Researcher: The surface our binder covers is the N-terminal helix of a DUF4222 domain-containing protein from Pantoea, together with neighbouring loops. The binder is a helical miniprotein of 88 residues.

Target: MTKETDRLSQALLRRHGIGVRQKRIHFRGRDLLFQLRNARYDVFNGDRCIATVETNNIHDAIKQFKALDTPVEK

Starting binder: SERLIRRMLRLARSLSPPNRKVVQFVADLARNPNMASDPAADHGLRVFRVIIREGGKRNPEILRTGERLRALVIRRLRRARAARRAAQ

The two are predicted to dock like this:
């Protein structure tokens, strides 16, 4: 195991938001918490888990949640 | 293919924490190629190749298993991207 591979891995993870443990966003009047648990994000509104998104990439998790929460008629 | 993914994750236990996270990311891609953007997936596969080559120096099974997993992920990514284009 080399320090070079560790550095490359850390840069990848940071650049793409992979493995981010928690992220708070404000969306459609709600303060939501994305919490990473075992390669998926649970999305909380207060204490209630309102969705689960199967990804370990916070940017993808937010994108997927917003797509699920989008009105169908559009 | 699930057996291949599980074997690679088991071999990855000997890797540093950041390298294990990259192996997990590649395993996740094998299970769902749409879970990441194309730039993230491509970057992850490049780093993964470096990891398995370096790890393969100590344990040839890391390189052998890793190349098989990498090939699987590349194939599934290409299929998923083609399906997305056809759906537009």
């Amino acid at each position: 195991m080399t320090k070079e591979t560790d550095r490359l891995s850390q840069a990848l993870l940071r650049r793409h938001g992979i493995g981010v443990r928690q992220k708070r966003i404000h969306f459609r009047g709600r303060d939501l918490l994305f919490q990473l648990r075992n390669a998926r994000y649970d999305v909380f509104n207060g204490d209630r888990c309102i969705a689960t998104v199967e990804t370990n990439n916070i940017h993808d998790a937010i994108k997927q949640f917003k797509a699920l929460d989008t009105p169908v008629e559009k | 293919s699930e057996r291949l993914i599980r074997r690679m994750l088991r071999l990855a236990r000997s890797l540093s924490p950041p390298n294990r996270k990259v192996v997990q990311f590649v395993a996740d891609l094998a299970r769902n190629p749409n879970m990441a953007s194309d730039p993230a997936a491509d970057h992850g596969l490049r780093v993964f190749r470096v990891i398995i080559r370096e790890g393969g120096k100590r344990n040839p099974e890391i390189l052998r298993t890793g190349e098989r997993l990498r090939a699987l992920v590349i194939r599934r990514l290409r299929r998923a991207r083609a399906a997305r284009r056809a759906a537009q």

Modeller: Binder helices 2 and 3 lie against that helix, meeting polar target residues T5, D6 and S9 and hydrophobic L8, L12 and L13. Every structure and outcome here is a computed prediction, with nothing measured experimentally.

Researcher: Each round edits the current lead, initially the starting binder, and is compared with it. First is N19H/F25D. N19 hydrogen-bonds to target T5, D6 and S9, and F25 rests on target I18. Could this cost the binder some grip?

Modeller: Yes, the predicted grip loosens sharply, and no reliable pose emerges. A charge beside hydrophobic target I18 may be costly, but the two edits cannot be separated.

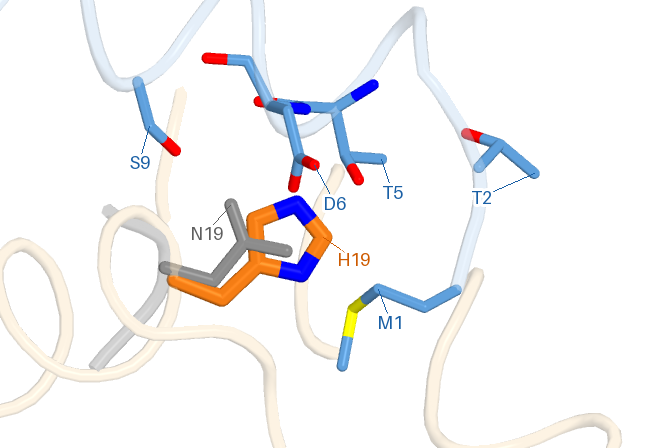
N19H overlaid on the earlier pose near target T5, D6 and S9, with the old side chain gray, the new orange and target residues blue. Only one of the repeated predictions is pictured each time, with dashes for its possible hydrogen bonds; the text goes by what most predictions agree on, which may be fewer bonds.

Researcher: Binder S14 has no steady partner, and I51 grazes target S9. Is S14I/I51N likely to strengthen binding?

Modeller: No, probably neutral. N51 hydrogen-bonds to target S9, but binder N19 loses target T5 and binder V22 loses target L13, perhaps cancelling the gain.

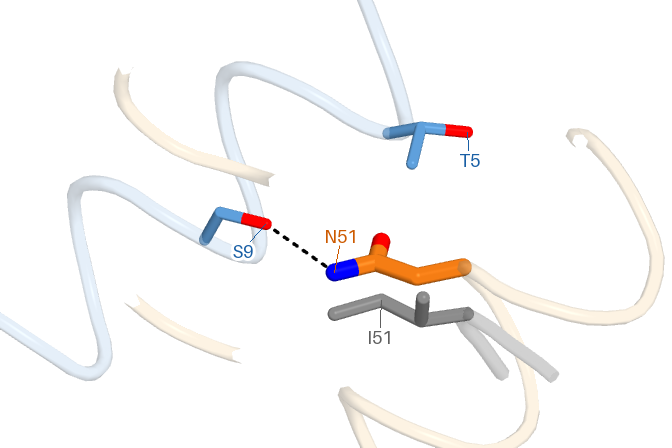
I51N beside target T5 and S9.

Researcher: Binder P39 skims target H16, while V47 sits against target L8 and L12. Judge P39V/V47I: does binding drop?

Modeller: No, it is predicted to hold steady. V39 stays peripheral, and I47 keeps both leucines while adding target S9, so this hydrophobic patch seems to tolerate an extra carbon.

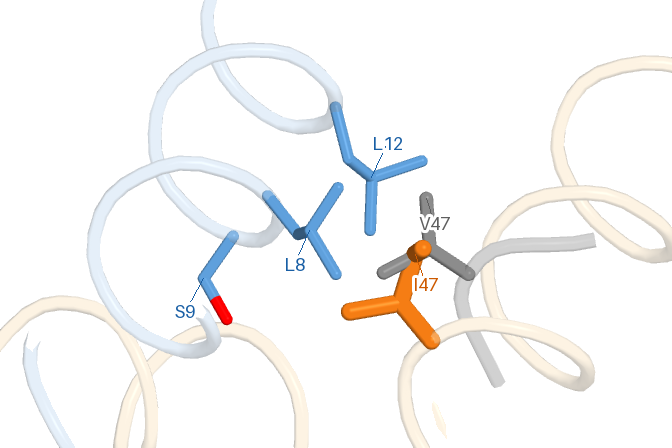
V47I with target L8, S9 and L12.

Researcher: N19Q/P39T alters the binder's partner for target T5, D6 and S9, and its proline near target H16. Favourable or unfavourable?

Modeller: Neither; it looks neutral in the model. Q19 keeps only the hydrogen bond to target D6, but binder E54 gains bonds to target T2 and T5, which may compensate.

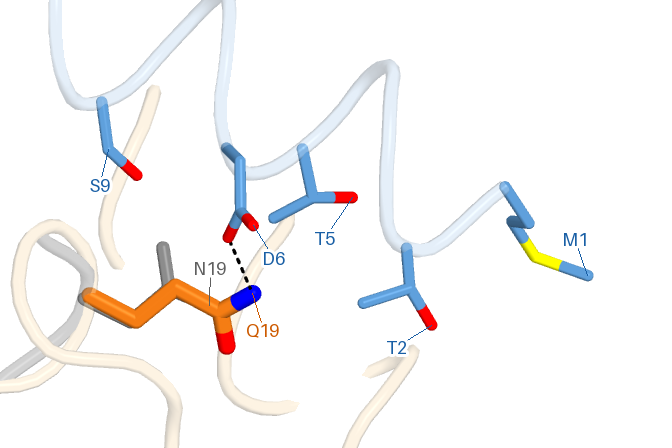
N19Q near target T5, D6 and S9.

Researcher: Binder V50 brushes target T5 and L8, and binder E54 leans on that threonine. Pick the word for V50A/E54Q: stronger or weaker?

Modeller: Neither; predicted binding is about equal. Both replacements keep those contacts, suggesting that neither valine's bulk nor glutamate's charge matters much in this design.

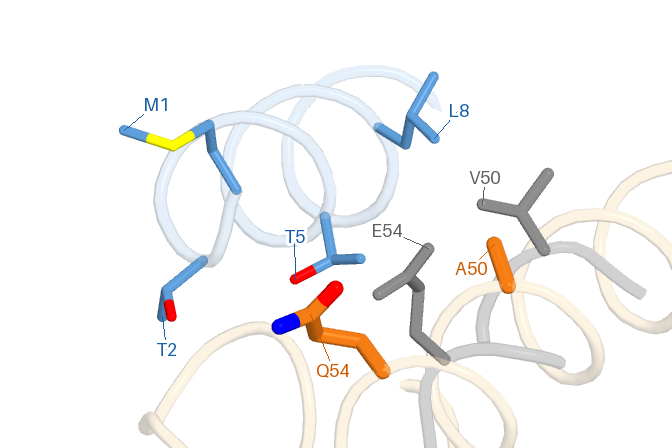
E54Q and V50A near target T2, T5 and L8.

Researcher: Binder L15 contacts target M1, and F25 covers target I18. Could L15F/F25A loosen the grip?

Modeller: No, the modelled grip stays as before. F15 still meets target M1, now joined by binder I51, while A25 hardly reaches target I18. The phenyl ring at 25 appears dispensable here.

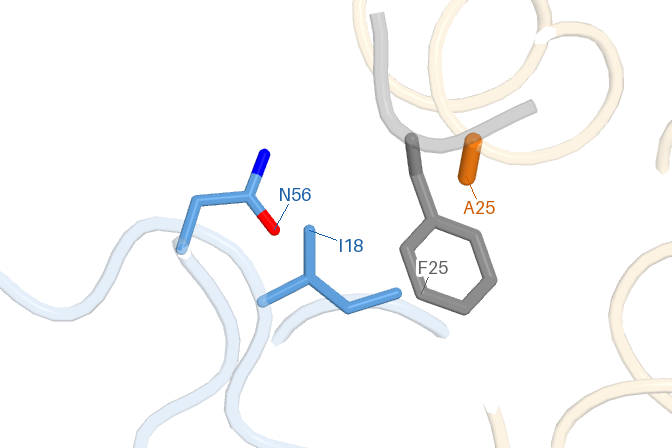
F25A beside target I18 and N56.

Researcher: F25H/A87S changes that same neighbour of target I18, plus a helix 4 residue without steady contact. Is it likely to strengthen binding?

Modeller: Yes, likely, and it becomes the current lead. H25 keeps target I18 and hydrogen-bonds to target N56, while binder S37 gains a backbone bond with target D60. S87 stays out of contact, so the probable cause is histidine's ability to both pack and bond.

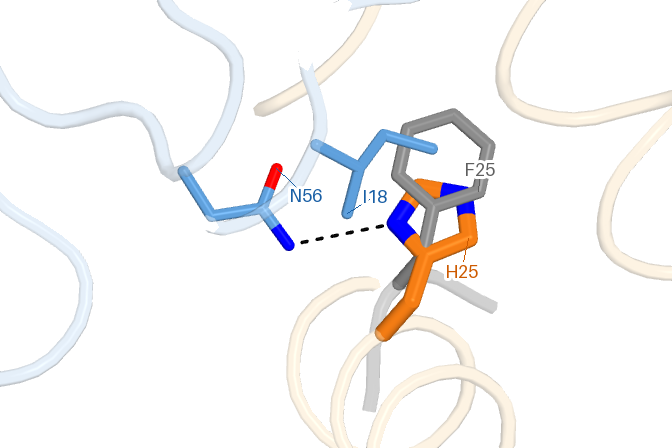
F25H with target I18 and N56.

Researcher: Binder K21 lies against target L13, and H25 bridges target I18 and N56. Judge K21W/H25Q: does binding drop?

Modeller: Yes, predicted binding drops steeply, leaving no trustworthy pose. Tryptophan may be too bulky, or glutamine a poor substitute for histidine.

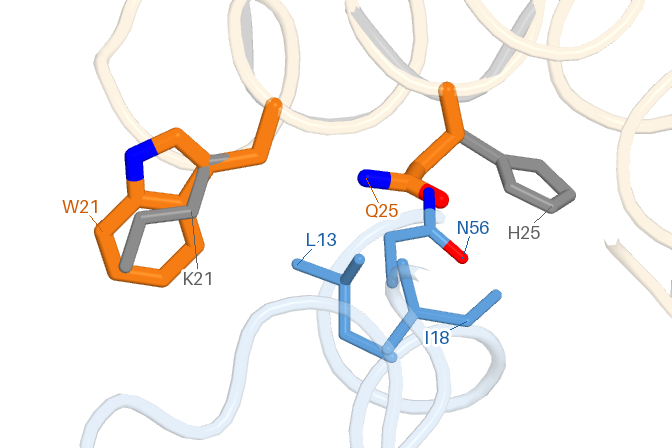
K21W and H25Q overlaid on the earlier pose near target L13, I18 and N56.

Researcher: Binder S37 has its backbone bond with target D60. H43 nestles against target L12 and H16, hydrogen-bonding to the latter. Is S37Y/H43Y favourable or unfavourable?

Modeller: Strongly unfavourable in the prediction, which cannot place the binder with confidence. Tyrosine may not fit the histidine's niche, though S37Y could also be responsible.

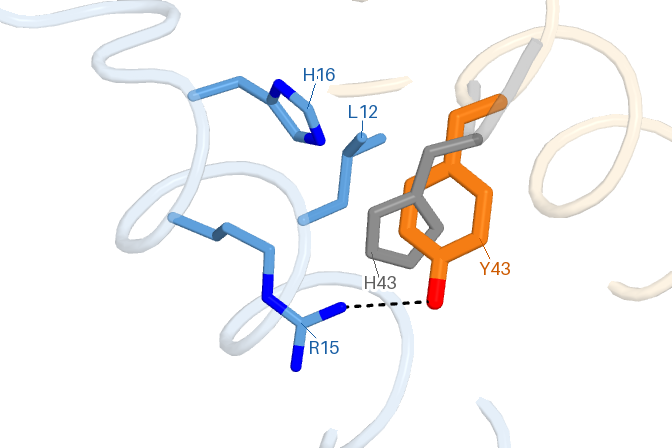
H43Y near target L12, R15 and H16.

Researcher: Neither binder L9 nor P17 steadily contacts the target. Is binding stronger or weaker with L9E/P17R?

Modeller: Neither; it computes as about equal. The new residues find no steady partners either, which probably explains why their charges are tolerated.

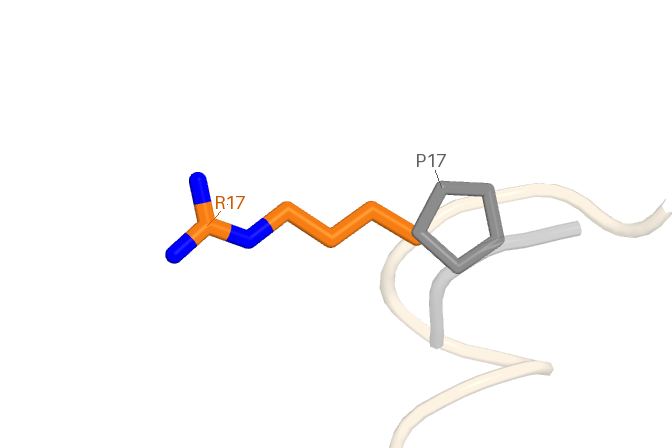
P17R, with no target residue close enough to draw.

Researcher: H25P/E54H replaces the binder's bridge between target I18 and N56, and its glutamate near target T5. Could that cost some grip?

Modeller: Yes, the expected grip loosens greatly, with no dependable pose. Proline lacks a backbone amide hydrogen and may disrupt helix 2, although E54H could contribute.

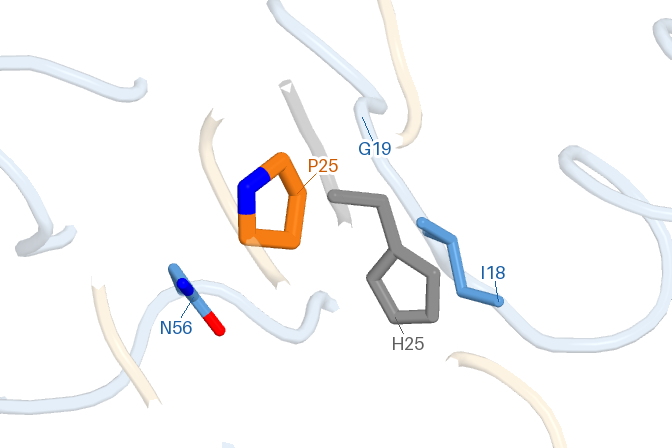
H25P near target I18, G19 and N56.

Researcher: Binder D28 touches target A39. M35 lies on target T55 and N56, with a backbone bond to the former. Is D28K/M35G likely to strengthen binding?

Modeller: No, it probably weakens it. Both replacements make only glancing contacts, and binder H25 loses its bond to target N56. Removing methionine's side chain or reversing the charge may loosen the hold on this loop.

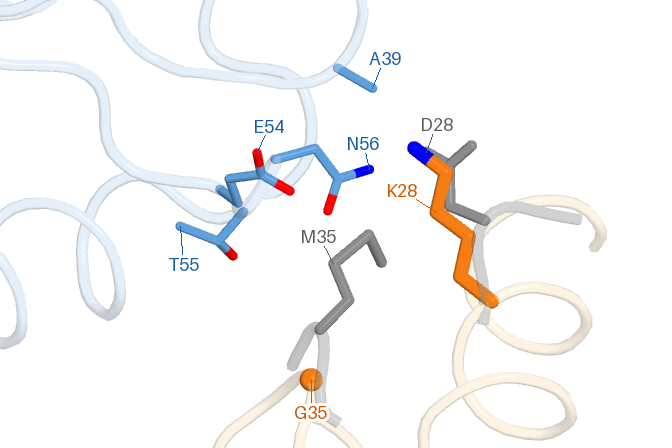
M35G and D28K near target A39, T55 and N56.

Researcher: D28L/A36S changes that aspartate beside target A39, and an alanine grazing target D60. Does binding drop?

Modeller: No, predicted binding climbs substantially, making this the current lead. L28 settles against target T55 and N56, S36 hydrogen-bonds to target D60, and binder K21 gains a backbone bond with target N56. Leucine is plausibly easier to bury than aspartate, but serine may share the credit.

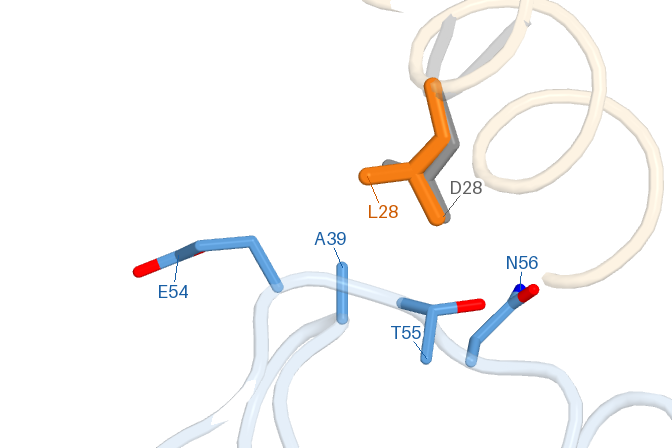
D28L near target A39, T55 and N56, with the old binder overlaid on the new pose.

Researcher: Binder L28 now covers target T55 and N56, while A40 meets target H16. Is L28K/A40Y favourable or unfavourable?

Modeller: Very unfavourable, as modelled. Y40 reaches target L12 and H16, but K28 has no steady contact, and binder H25 and M35 lose packing against target I18 and T55. Lysine may resist burial, or tyrosine may wedge the surfaces apart.

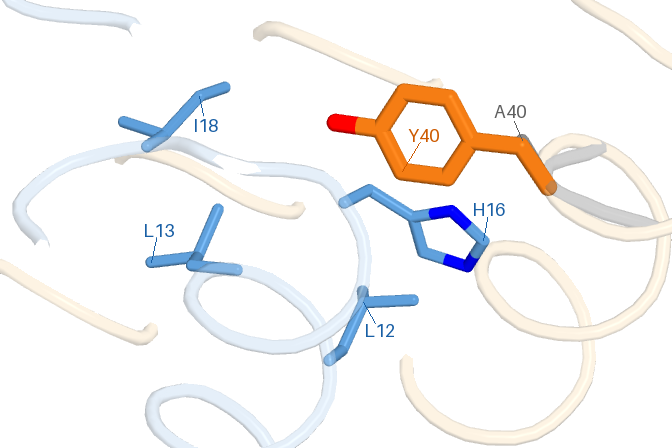
A40Y near target L12 and H16, with the old binder overlaid on the new pose.

Researcher: Binder N19 bonds to target D6 and S9, and K21 contacts target L13 and N56. Pick the word for N19H/K21Y: stronger or weaker?

Modeller: Stronger by prediction, so it becomes the current lead. H19 keeps the bond to target D6 and rests on target M1 and T5. Y21 keeps the backbone bond and spans target L13, G19 and L36, where its broad ring probably helps. N19H also appeared in the first round, which points suspicion there toward F25D, though the surrounding design differs.

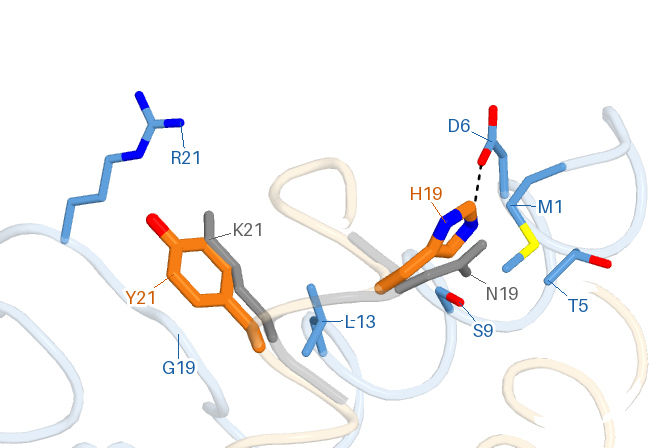
K21Y and N19H with target M1, T5, D6, L13 and G19.

Researcher: Binder I51 skims target M1, T5 and S9. Binder E54 now touches target M1 and hydrogen-bonds to target T2 and T5. Could I51P/E54R cost some grip?

Modeller: Yes, the computed grip loosens severely, and no pose is convincing. Proline may distort helix 3, and arginine cannot accept hydrogen bonds as glutamate does.

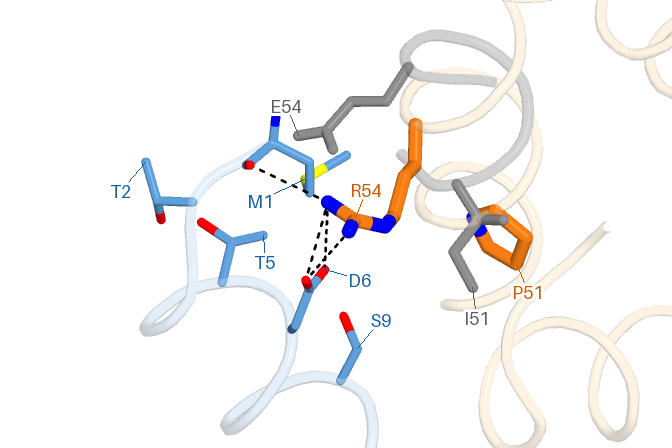
E54R and I51P near target M1, T2, T5 and S9.

Researcher: Binder G44 just reaches target L12, and I51 has those same light contacts. Is G44Y/I51Y likely to strengthen binding?

Modeller: No, it probably weakens it greatly. Y44 meets target L13, H16 and I18, and Y51 bonds to target D6, but binder H19 loses target M1, T5 and D6. The added bulk seems to displace existing interactions.

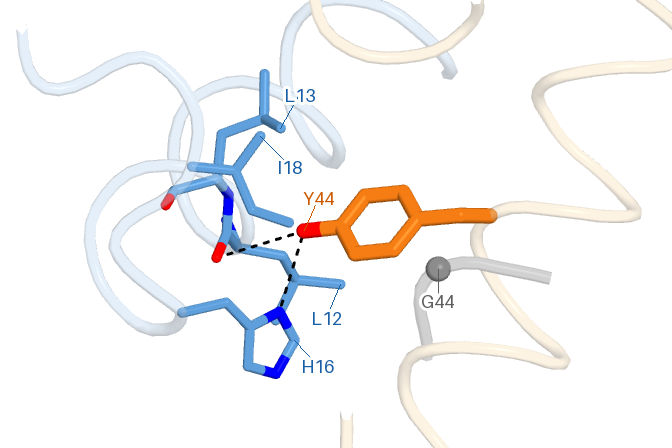
G44Y among target L12, L13, H16 and I18.

Researcher: L28N/E54K replaces the binder's leucine on target T55 and N56, and its glutamate bonded to target T2 and T5. Does binding drop?

Modeller: Yes, it drops sharply in the model. Both new residues only brush those partners, consistent with losing hydrophobic packing at one site and a hydrogen-bond acceptor at the other.

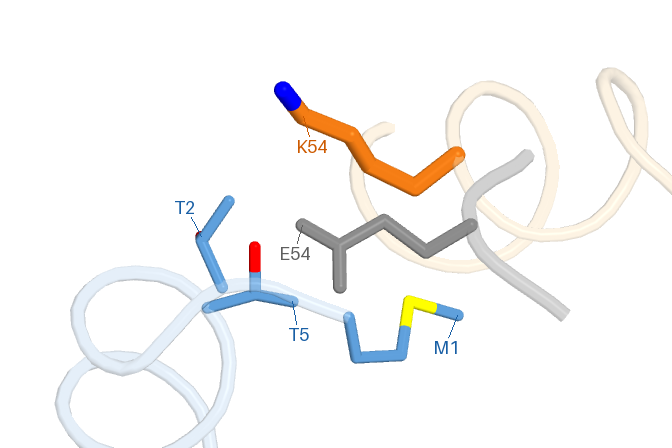
E54K near target M1, T2 and T5.

Researcher: N32E/E54V changes a binder asparagine grazing target Q64, and the same bonded glutamate. Favourable or unfavourable?

Modeller: Unfavourable, by prediction. E32 has no steady partner, and V54 retains only target M1. Valine's side chain cannot hydrogen-bond, a likely contributor. The earlier, tolerated E54Q stayed polar and came in a design lacking those bonds.

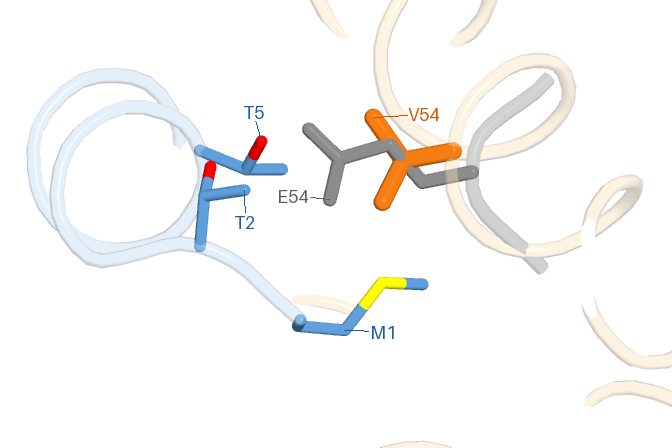
E54V near target M1, T2 and T5.

Researcher: Which design is best overall?

Modeller: The current lead, carrying N19H/K21Y/F25H/D28L/A36S/A87S. It is predicted to bind far better than the start, with a confidently modelled interface.

Final binder: SERLIRRMLRLARSLSPPHRYVVQHVALLARNPNMSSDPAADHGLRVFRVIIREGGKRNPEILRTGERLRALVIRRLRRARAARRASQ

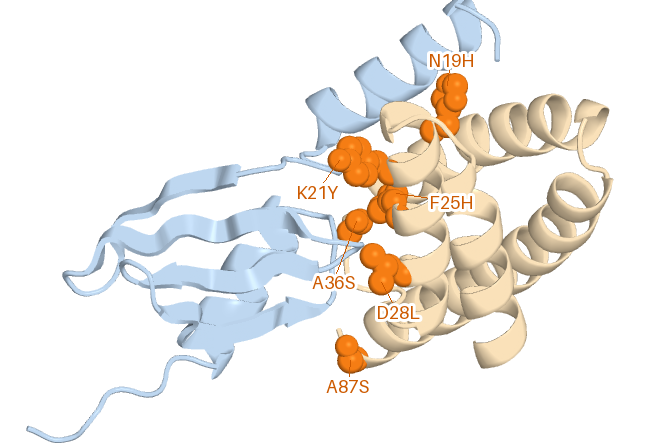
The final complex, with the target pale blue, the binder pale orange and side chains that differ from the start as orange spheres.

Researcher: What does this target want from a binder?

Modeller: Along the target's first helix, the predictions favour compact hydrophobic residues, binder V22 and V47, over the leucines, with binder A40 and H43 against target H16. At the helix's polar beginning they favour hydrogen-bonding partners: binder H19 for target D6, and binder E54 for target T2 and T5.

Toward the loops, they favour tyrosine at binder position 21, histidine at 25 against target I18, and leucine at 28 with methionine at 35 around target T55. A small polar serine suits binder position 36, bonding to target N57 in the final design.

They disfavour prolines within the contacting helices, tyrosines at binder positions 40, 43 or 44, aspartate at 25, lysine or asparagine at 28, and positive or nonpolar residues at 54. Because the edits came in pairs, each single-position preference remains an inference.